# Shaping a minibinder against a tautomerase-like protein

The target is a tautomerase-like protein from Pseudonocardia, possibly one domain of a larger chain. Its binding site spans helices, strands and loops, combining hydrophobic surface with several acidic side chains.

Target sequence: MGADPVMVVVRVKAPADVDPYTLEAELTRAICARPMTAELVLLPSWRRRSEGGLRRHDFVALLCAARTRSPSELTRAAEKIMGKAVRKRFGVAASAKVRPARSPEEIDAFWCSLRGTPCRL

Starting design, a 68-residue minibinder: MSEEEERRRRRRLFFHLLRVIRFLARLIPMTVRRYARGKISADQAKKKIKELIEDIEQAIKEAKEAIQ

Co-folded model of the target and the binder:
């Protein structure tokens, strides 16, 4: 059994007219370059607000590296890759922030919100 | 919205649902490892895995509808 994936939460700010599923695909392509792979999923943003022509999108992701890396190293690498990708595609005002999930339960809460299913504790 | 735009929307939704399915499927072996490491009980692992399978089944159903 290989190393456990690192579970992260991703916040992206991008122009309000960008389709969220297109953004999901673009980010997945960018992060799946070596030495990292990811399963990245768009979360509903029930509290998103447009601000200055930008809209916030949240994602959850499982990050895997080809080599052993700490969770913080993987998180910082993913943030750099995603940030570079969104700025290149959408301009210098676009951004990505990545942090580790605080617990598996945090991901469950986001997932329950996505599916409209009550959270189970 | 034109038929072409609707078809593109359905295709984007379909690929999103495939990513959901892959994400959920990765959580199953992670749950097994949490049980093996004593983080959760056998009953907790079984319940979580059953819930994951049900969510995967629903995502598959939605993906099939999206690609029609």
């Amino acid at each position: 059994m290989g190393a456990d994936p690192v579970m992260v939460v991703v916040r992206v700010k991008a122009p309000a007219d960008v389709d969220p599923y297109t953004l999901e695909a673009e980010l997945t392509r960018a992060i799946c370059a070596r030495p990292m792979t990811a399963e990245l999923v768009l979360l509903p943003s029930w509290r998103r607000r447009s601000e200055g022509g930008l809209r916030r999108h949240d994602f959850v992701a499982l990050l895997c590296a080809a080599r052993t890396r700490s969770p913080s190293e993987l998180t910082r690498a993913a943030e750099k890759i995603m940030g570079k990708a969104v700025r290149k595609r959408f301009g210098v005002a676009a951004s990505a922030k990545v942090r580790p999930a605080r617990s598996p339960e945090e991901i469950d809460a986001f997932w329950c919100s996505l599916r409209g299913t009550p959270c189970r504790l | 919205m034109s038929e072409e735009e609707e078809r593109r929307r359905r295709r984007r939704l379909f690929f999103h649902l495939l990513r959901v399915i892959r994400f959920l499927a990765r959580l199953i072996p992670m749950t097994v490892r949490r049980y093996a490491r004593g983080k959760i009980s056998a009953d907790q692992a079984k319940k979580k895995i059953k819930e994951l399978i049900e969510d995967i089944e629903q995502a598959i159903k939605e993906a099939k509808e999206a690609i029609q």

At the outset, the binder's first helix supplies most of the interface. Its Phe23 lies against the target's strands, and its arginines form salt bridges with target Asp4, Asp19, Glu24 and Glu39. The second helix reaches target Asp108, Trp111 and Arg115.

All structures and binding outcomes here are computed, not measured. Each variant changes the binder, starting from the best design so far.

## 1. Ala59→Gly

Ala59→Gly is predicted to be harmless, leaving binding about the same. The alanine, in the second helix, only grazes target Arg115, and glycine makes no lasting contact. The methyl group apparently contributes little, but with nothing gained, the starting design stays.

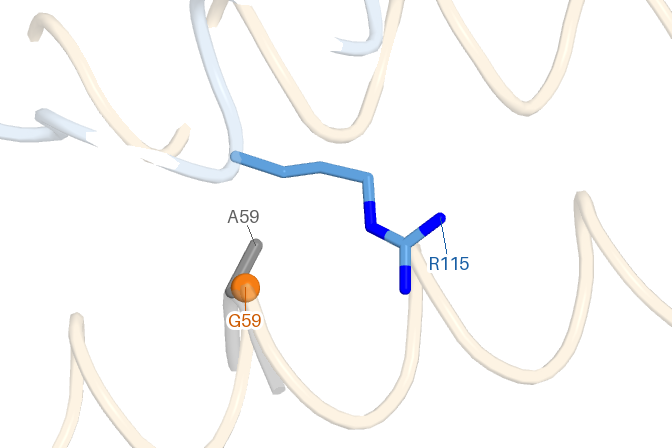
Ala59→Gly beside target Arg115, with the old side chain gray, the new one orange and the target blue. Here and below, any dashes link polar atoms that lie close in one sampled model; the text counts only contacts that most of the models share.

## 2. Arg12→Lys and Leu13→Ile

With Arg12→Lys and Leu13→Ile, computed binding goes down sharply. Both original first-helix residues rest against target Tyr21, and Arg12 also pairs with target Asp19. Although charge and hydrophobic character are preserved, the variant cannot be placed reliably, so contacts do not explain the loss. The pair is discarded.

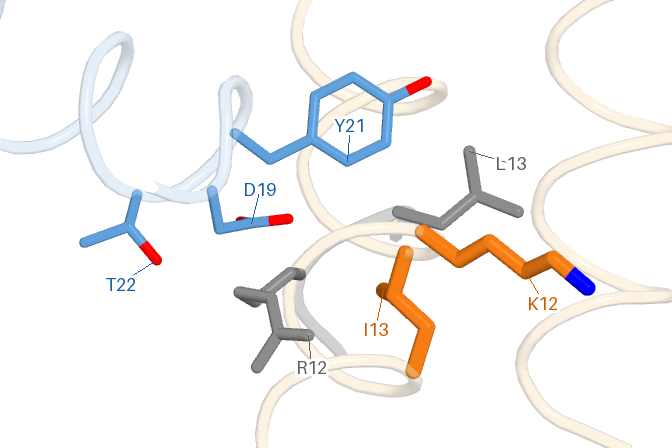
Arg12→Lys and Leu13→Ile overlaid on the earlier pose, near target Asp19, Tyr21 and Thr22.

## 3. Arg26→Lys and Arg33→Gly

Together, Arg26→Lys and Arg33→Gly are predicted to be very harmful and are dropped. In the first helix, Arg26 bridges to target Glu39 and touches target Leu62, while Arg33 pairs with target Asp4. No dependable pose emerges afterward. Lysine's shorter reach, the missing charge or glycine's tendency to loosen helices could each contribute.

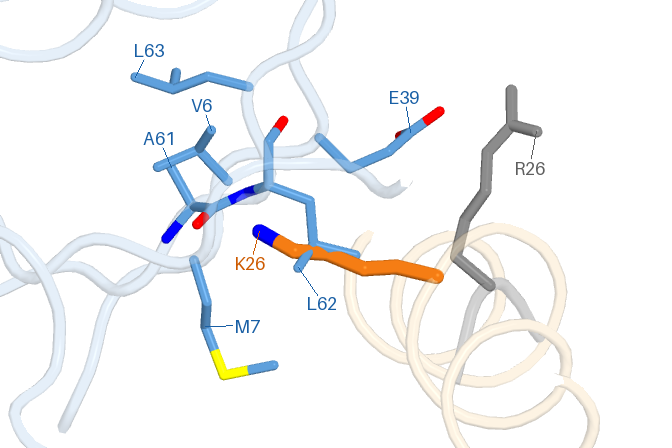
Arg26→Lys overlaid on the earlier pose, near target Met7, Glu39 and Leu62.

## 4. Asp55→Asn

Asp55→Asn is predicted to be helpful and gives the best design so far. This second-helix position trades a hydrogen bond to target Trp111 for packing against target Arg115, and binder His16 gains contact with target Leu42. Removing a negative charge may suit this largely acidic site.

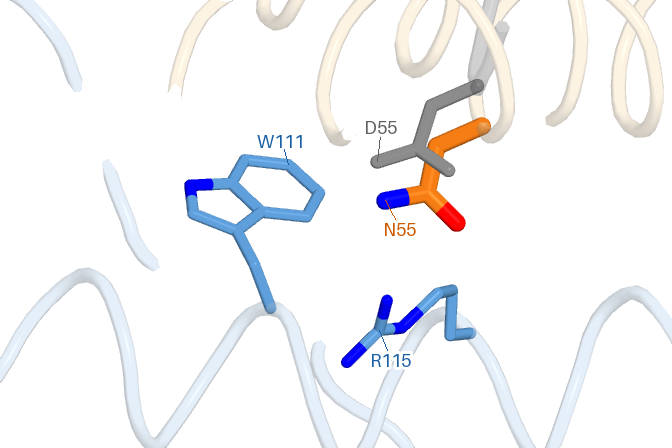
Asp55→Asn with target Trp111 and Arg115.

## 5. His16→Tyr

Computed binding falls steeply with His16→Tyr. The first-helix histidine hydrogen-bonds to target Glu24 and lies against target Tyr21 and Leu42. Tyrosine loses Glu24 and extends to target Val41, Leu114 and Leu121. The pose shifts, costing contacts that include the bridge from binder Arg12 to target Asp19. The larger ring probably does not fit the original arrangement, and histidine stays.

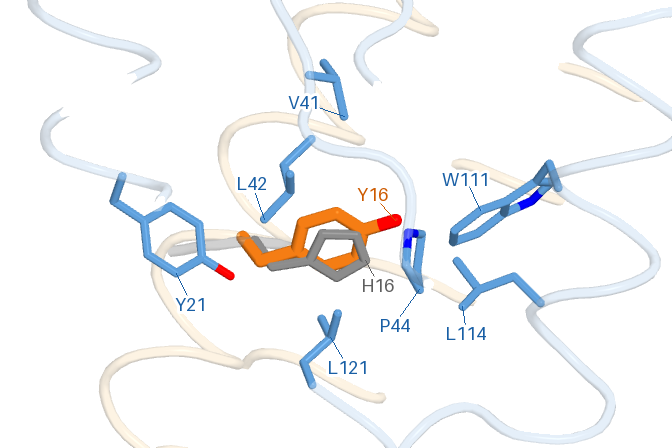
His16→Tyr with the old binder overlaid on the new pose, near target Tyr21, Val41, Leu42 and Leu114.

## 6. Arg12→Lys and Val20→Trp

Combining Arg12→Lys with Val20→Trp is predicted to be very harmful, and neither is kept. Lys12 retains the bridge to target Asp19 and hydrogen-bonds to target Thr22. Where Val20 touches target Leu114, tryptophan also meets target Val41 and Trp111, while binder Phe23 loses target Glu39 and Trp111. Crowding by the indole is plausible, though the two changes are not separated.

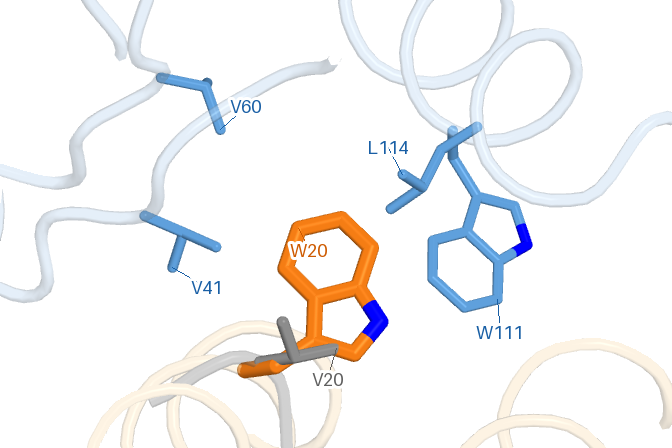
Val20→Trp among target Val41, Val60, Trp111 and Leu114.

## 7. Phe23→Tyr, Leu24→Val and Asn55→Trp

Phe23→Tyr, Leu24→Val and Asn55→Trp send computed binding far down and are set aside. Beforehand, Phe23 nestles among target Glu39, Val41, Val60, Ala61, Leu62 and Trp111, while Leu24 meets target Trp111 and Asn55 meets target Arg115. The variant has no reliable pose. Burying a hydroxyl in a mostly nonpolar pocket may be costly, but either other change could matter too.

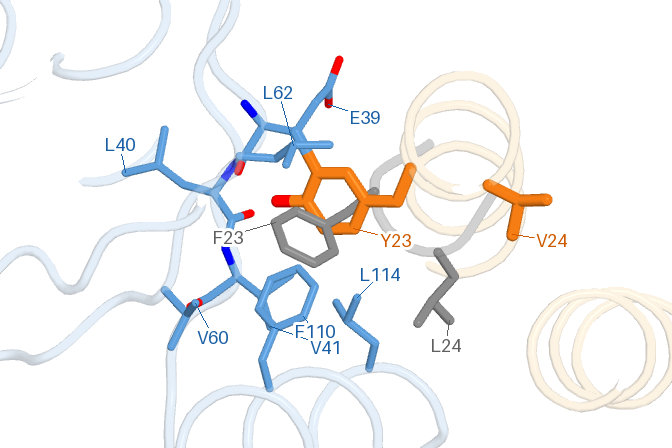
Phe23→Tyr and Leu24→Val near target Glu39, Val41, Val60 and Leu62.

## 8. Arg22→Phe and Arg34→Asn

The first-helix pair Arg22→Phe and Arg34→Asn is predicted to be harmful. Phenylalanine only brushes target Glu39, where Arg22 forms a salt bridge, and asparagine gives up the contact of Arg34 with target Pro104. Binder Leu27 also leaves target Leu62. Any of these losses could contribute, and both arginines remain.

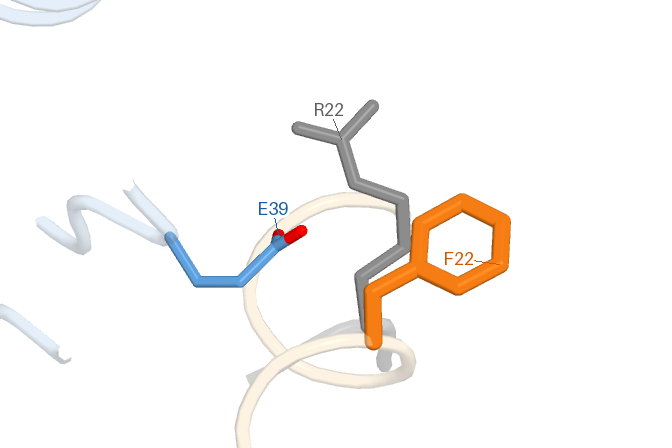
Arg22→Phe beside target Glu39.

## 9. Arg33→Tyr

Computed binding goes down with Arg33→Tyr, which is not adopted. The salt bridge to target Asp4 becomes a glancing contact, and binder Arg26 loses its bridge to target Glu39. This single change suggests that position 33 needs positive charge more than bulk.

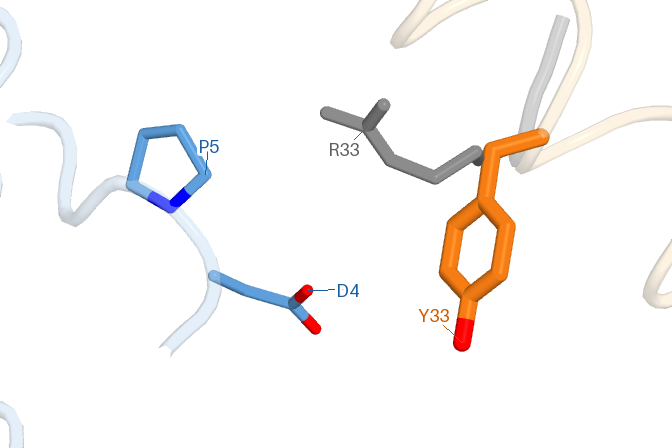
Arg33→Tyr beside target Asp4 and Pro5.

## 10. Leu13→Ile

On its own, Leu13→Ile is predicted to be harmless. Both isomers lie against target Tyr21, and leucine is retained. The steep loss in variant 2 therefore seems to involve Arg12→Lys or the particular combination.

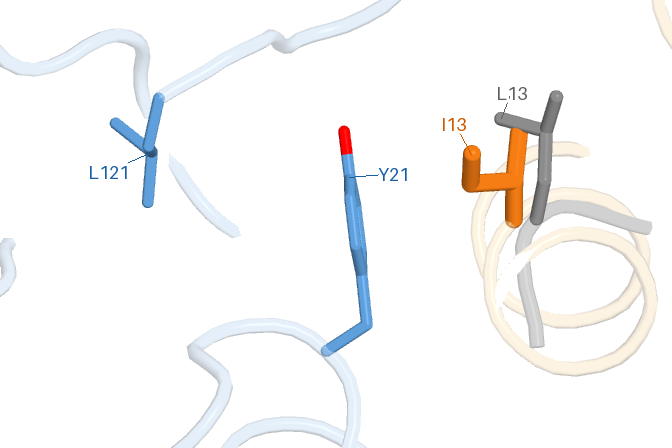
Leu13→Ile with target Tyr21 and Leu121.

## 11. Arg22→Tyr, Arg37→Asn and Glu62→Val

A large drop in computed binding follows Arg22→Tyr, Arg37→Asn and Glu62→Val, so all are discarded. Arg22 and Arg37 pair with target Glu39 and Asp4 respectively, whereas Glu62, in the second helix, has no stable partner by now. The variant cannot be positioned with confidence, perhaps because neutral side chains cannot replace those salt bridges.

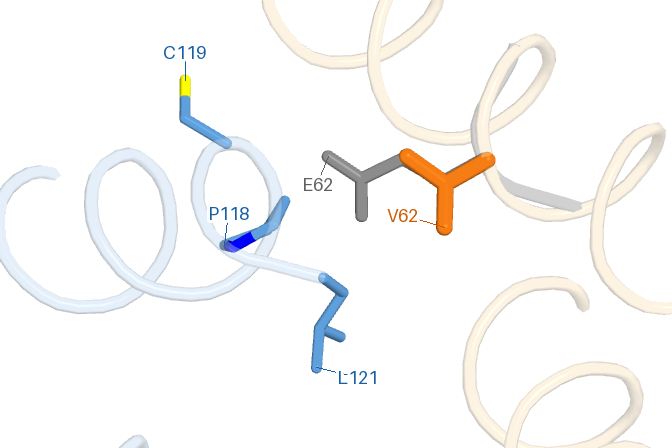
Glu62→Val overlaid on the earlier pose, near target Pro118, Cys119 and Leu121.

## 12. Leu13→Met and Arg34→Tyr

Leu13→Met with Arg34→Tyr is predicted to be harmful and is not carried forward. Binder position 13 still meets target Tyr21, and position 34 still meets target Pro104. The contacts leave the decline unexplained.

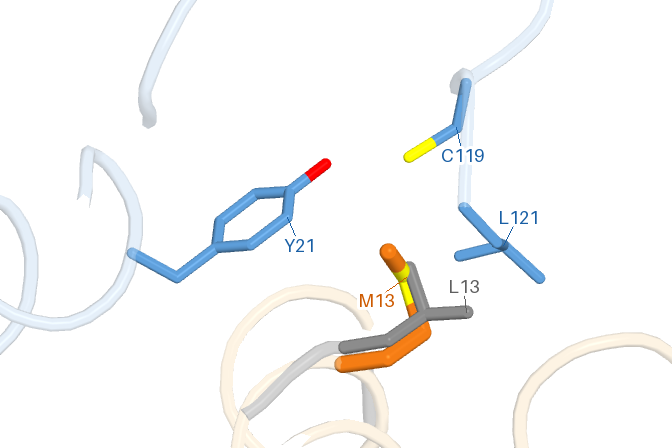
Leu13→Met with target Tyr21, Cys119 and Leu121.

## 13. Val20→Asp, Arg37→Glu and Gln58→Met

With Val20→Asp, Arg37→Glu and Gln58→Met, computed binding goes down heavily, and none is kept. No trustworthy pose is found. Aspartate puts charge where valine touches target Leu114, and glutamate may repel target Asp4, the partner of Arg37. Both seem likelier causes than replacing Gln58, a second-helix residue without a persistent target contact.

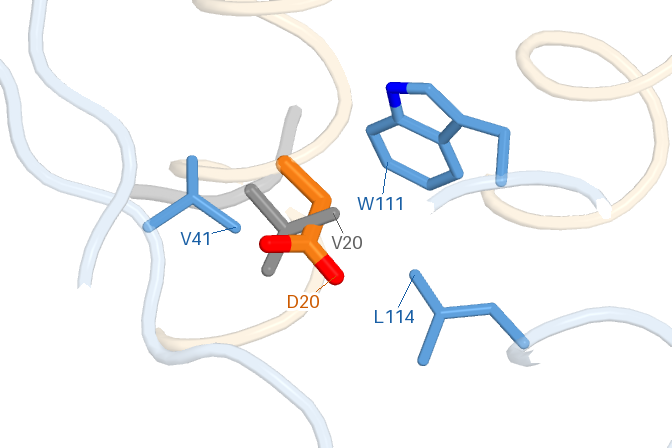
Val20→Asp near target Val41, Trp111 and Leu114.

## 14. Leu24→His and Glu51→Phe

Leu24→His and Glu51→Phe are jointly predicted to be helpful, and both enter the best design so far. Histidine preserves the contact with target Trp111. In the second helix, Glu51 has no regular partner, but phenylalanine settles against target Asp108, Trp111, Cys112 and Leu121.

Elsewhere, binder Leu27 gains target Met7, while binder Phe23 and Met30 lose target Glu39 and Leu62 respectively. The added aromatic packing is a plausible source of the gain, although neither change is tested alone.

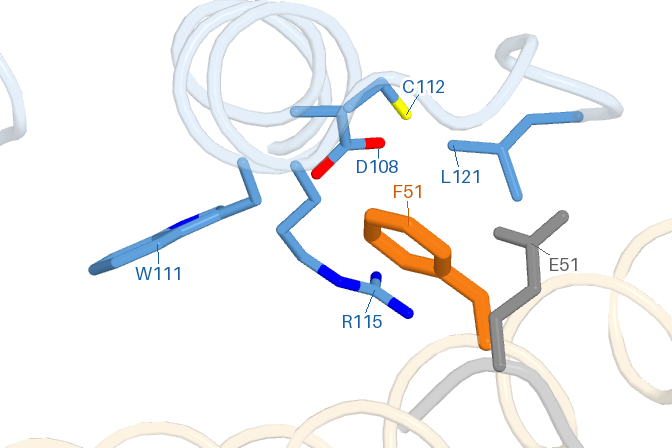
Glu51→Phe among target Asp108, Trp111, Cys112, Arg115 and Leu121.

## 15. Lys48→Tyr

Lys48→Tyr is predicted to be very harmful, so lysine stays. Its salt bridge from the second helix to target Asp108 gives way to a hydrogen bond and packing, and binder Arg34 loses target Pro104. A new bridge between binder Glu62 and target Arg115 does not compensate. This acidic part of the target appears to favor a cation.

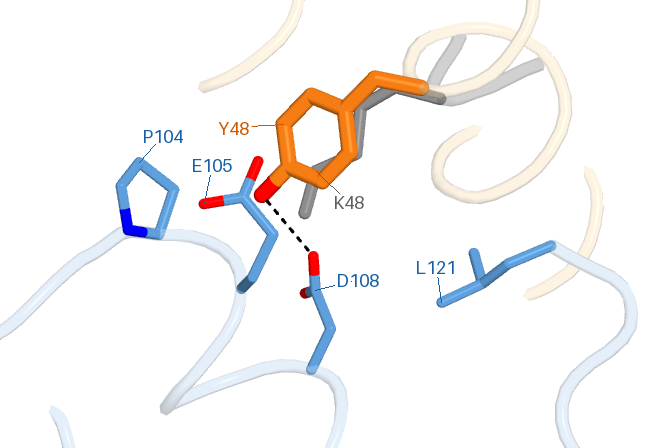
Lys48→Tyr near target Pro104, Glu105 and Asp108.

## 16. Arg19→Asn and Lys47→Arg

Computed binding holds about level with Arg19→Asn and Lys47→Arg, which are not adopted. Arg19, in the first helix, bridges to target Glu24 and touches target Ala25; asparagine offers just a hydrogen bond to Glu24. Either residue at binder position 47 only skims the target's C-terminal end. A neutral polar partner for Glu24 may be enough here.

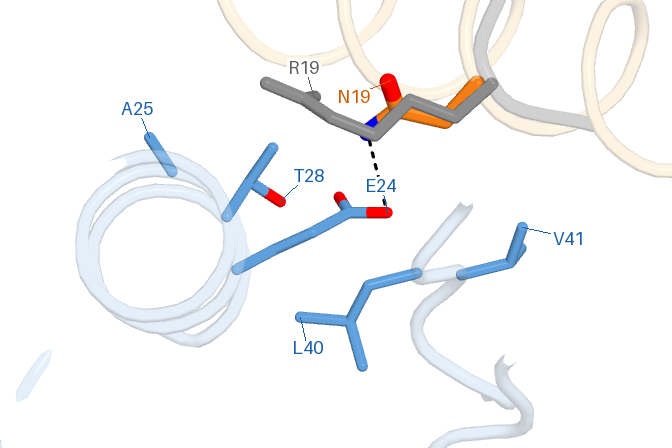
Arg19→Asn near target Glu24, Ala25 and Thr28.

## 17. Arg12→Lys, Gln44→Lys and Leu52→Tyr

With Arg12→Lys, Gln44→Lys and Leu52→Tyr, computed binding goes up, and all three are kept. Lys12 holds target Asp19 and Tyr21 and hydrogen-bonds to target Thr22. Two previously unengaged second-helix positions now reach the target: Lys44 grazes Leu121, and Tyr52 lies against Asp108 and hydrogen-bonds to it.

Binder Lys48 adds a bridge to target Glu105 and binder Phe23 regains target Glu39, while binder Leu27 and Phe51 lose target Met7 and Asp108 respectively. Richer polar pairing around the acidic helix may explain the gain, but no change is isolated. Lys12 is evidently tolerated in this setting.

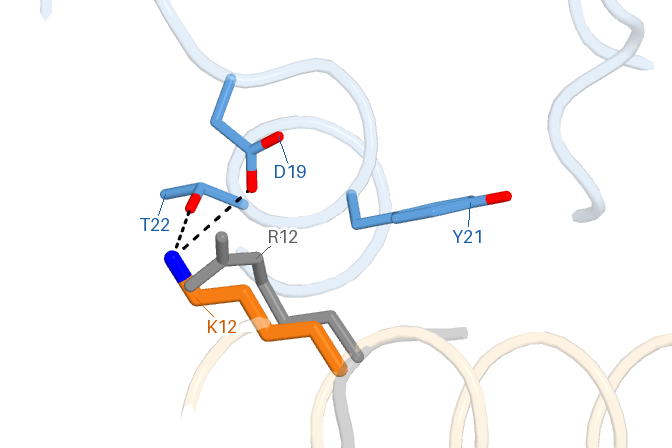
Arg12→Lys with target Asp19, Tyr21 and Thr22.

## What the target wants

Variant 17 is the best overall, with a confidently modelled interface and predicted binding far above the start. It carries Arg12→Lys, Leu24→His, Gln44→Lys, Glu51→Phe, Leu52→Tyr and Asp55→Asn.

Final design: MSEEEERRRRRKLFFHLLRVIRFHARLIPMTVRRYARGKISADKAKKKIKFYIENIEQAIKEAKEAIQ

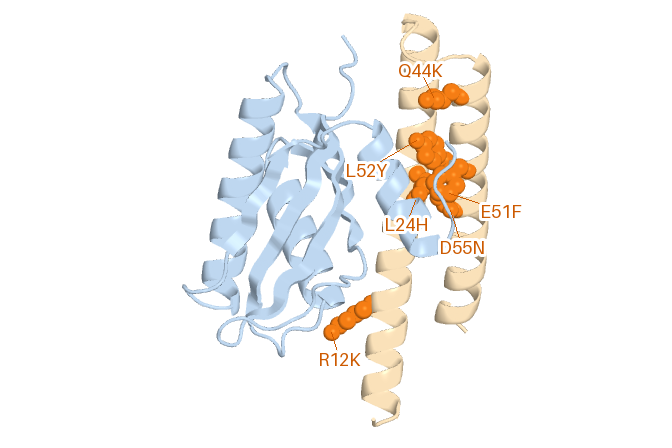
The final complex, with the target pale blue, the binder pale orange and side chains that differ from the start as orange spheres.

On the binder's first helix, the predictions favor Phe23 against the target's hydrophobic strands, a compact nonpolar residue at 20, leucine or isoleucine at 13, and His16 bonded to target Glu24. Around this core they favor cations: position 12 facing target Asp19, 22 and 26 facing target Glu39, and 33 and 37 facing target Asp4. Charge at 19 appears less important.

On the second helix, they favor Lys48 near target Glu105 and Asp108, neutral Asn55 beside target Arg115, Phe51 against target Trp111, and Tyr52 bonded to target Asp108.

Single changes in the predictions argue against tyrosine at binder positions 16, 33 and 48. Combined changes suggest, less firmly, avoiding bulk or charge at 20, a hydroxyl at 23, and the loss of the other arginines facing target Glu39 and Asp4.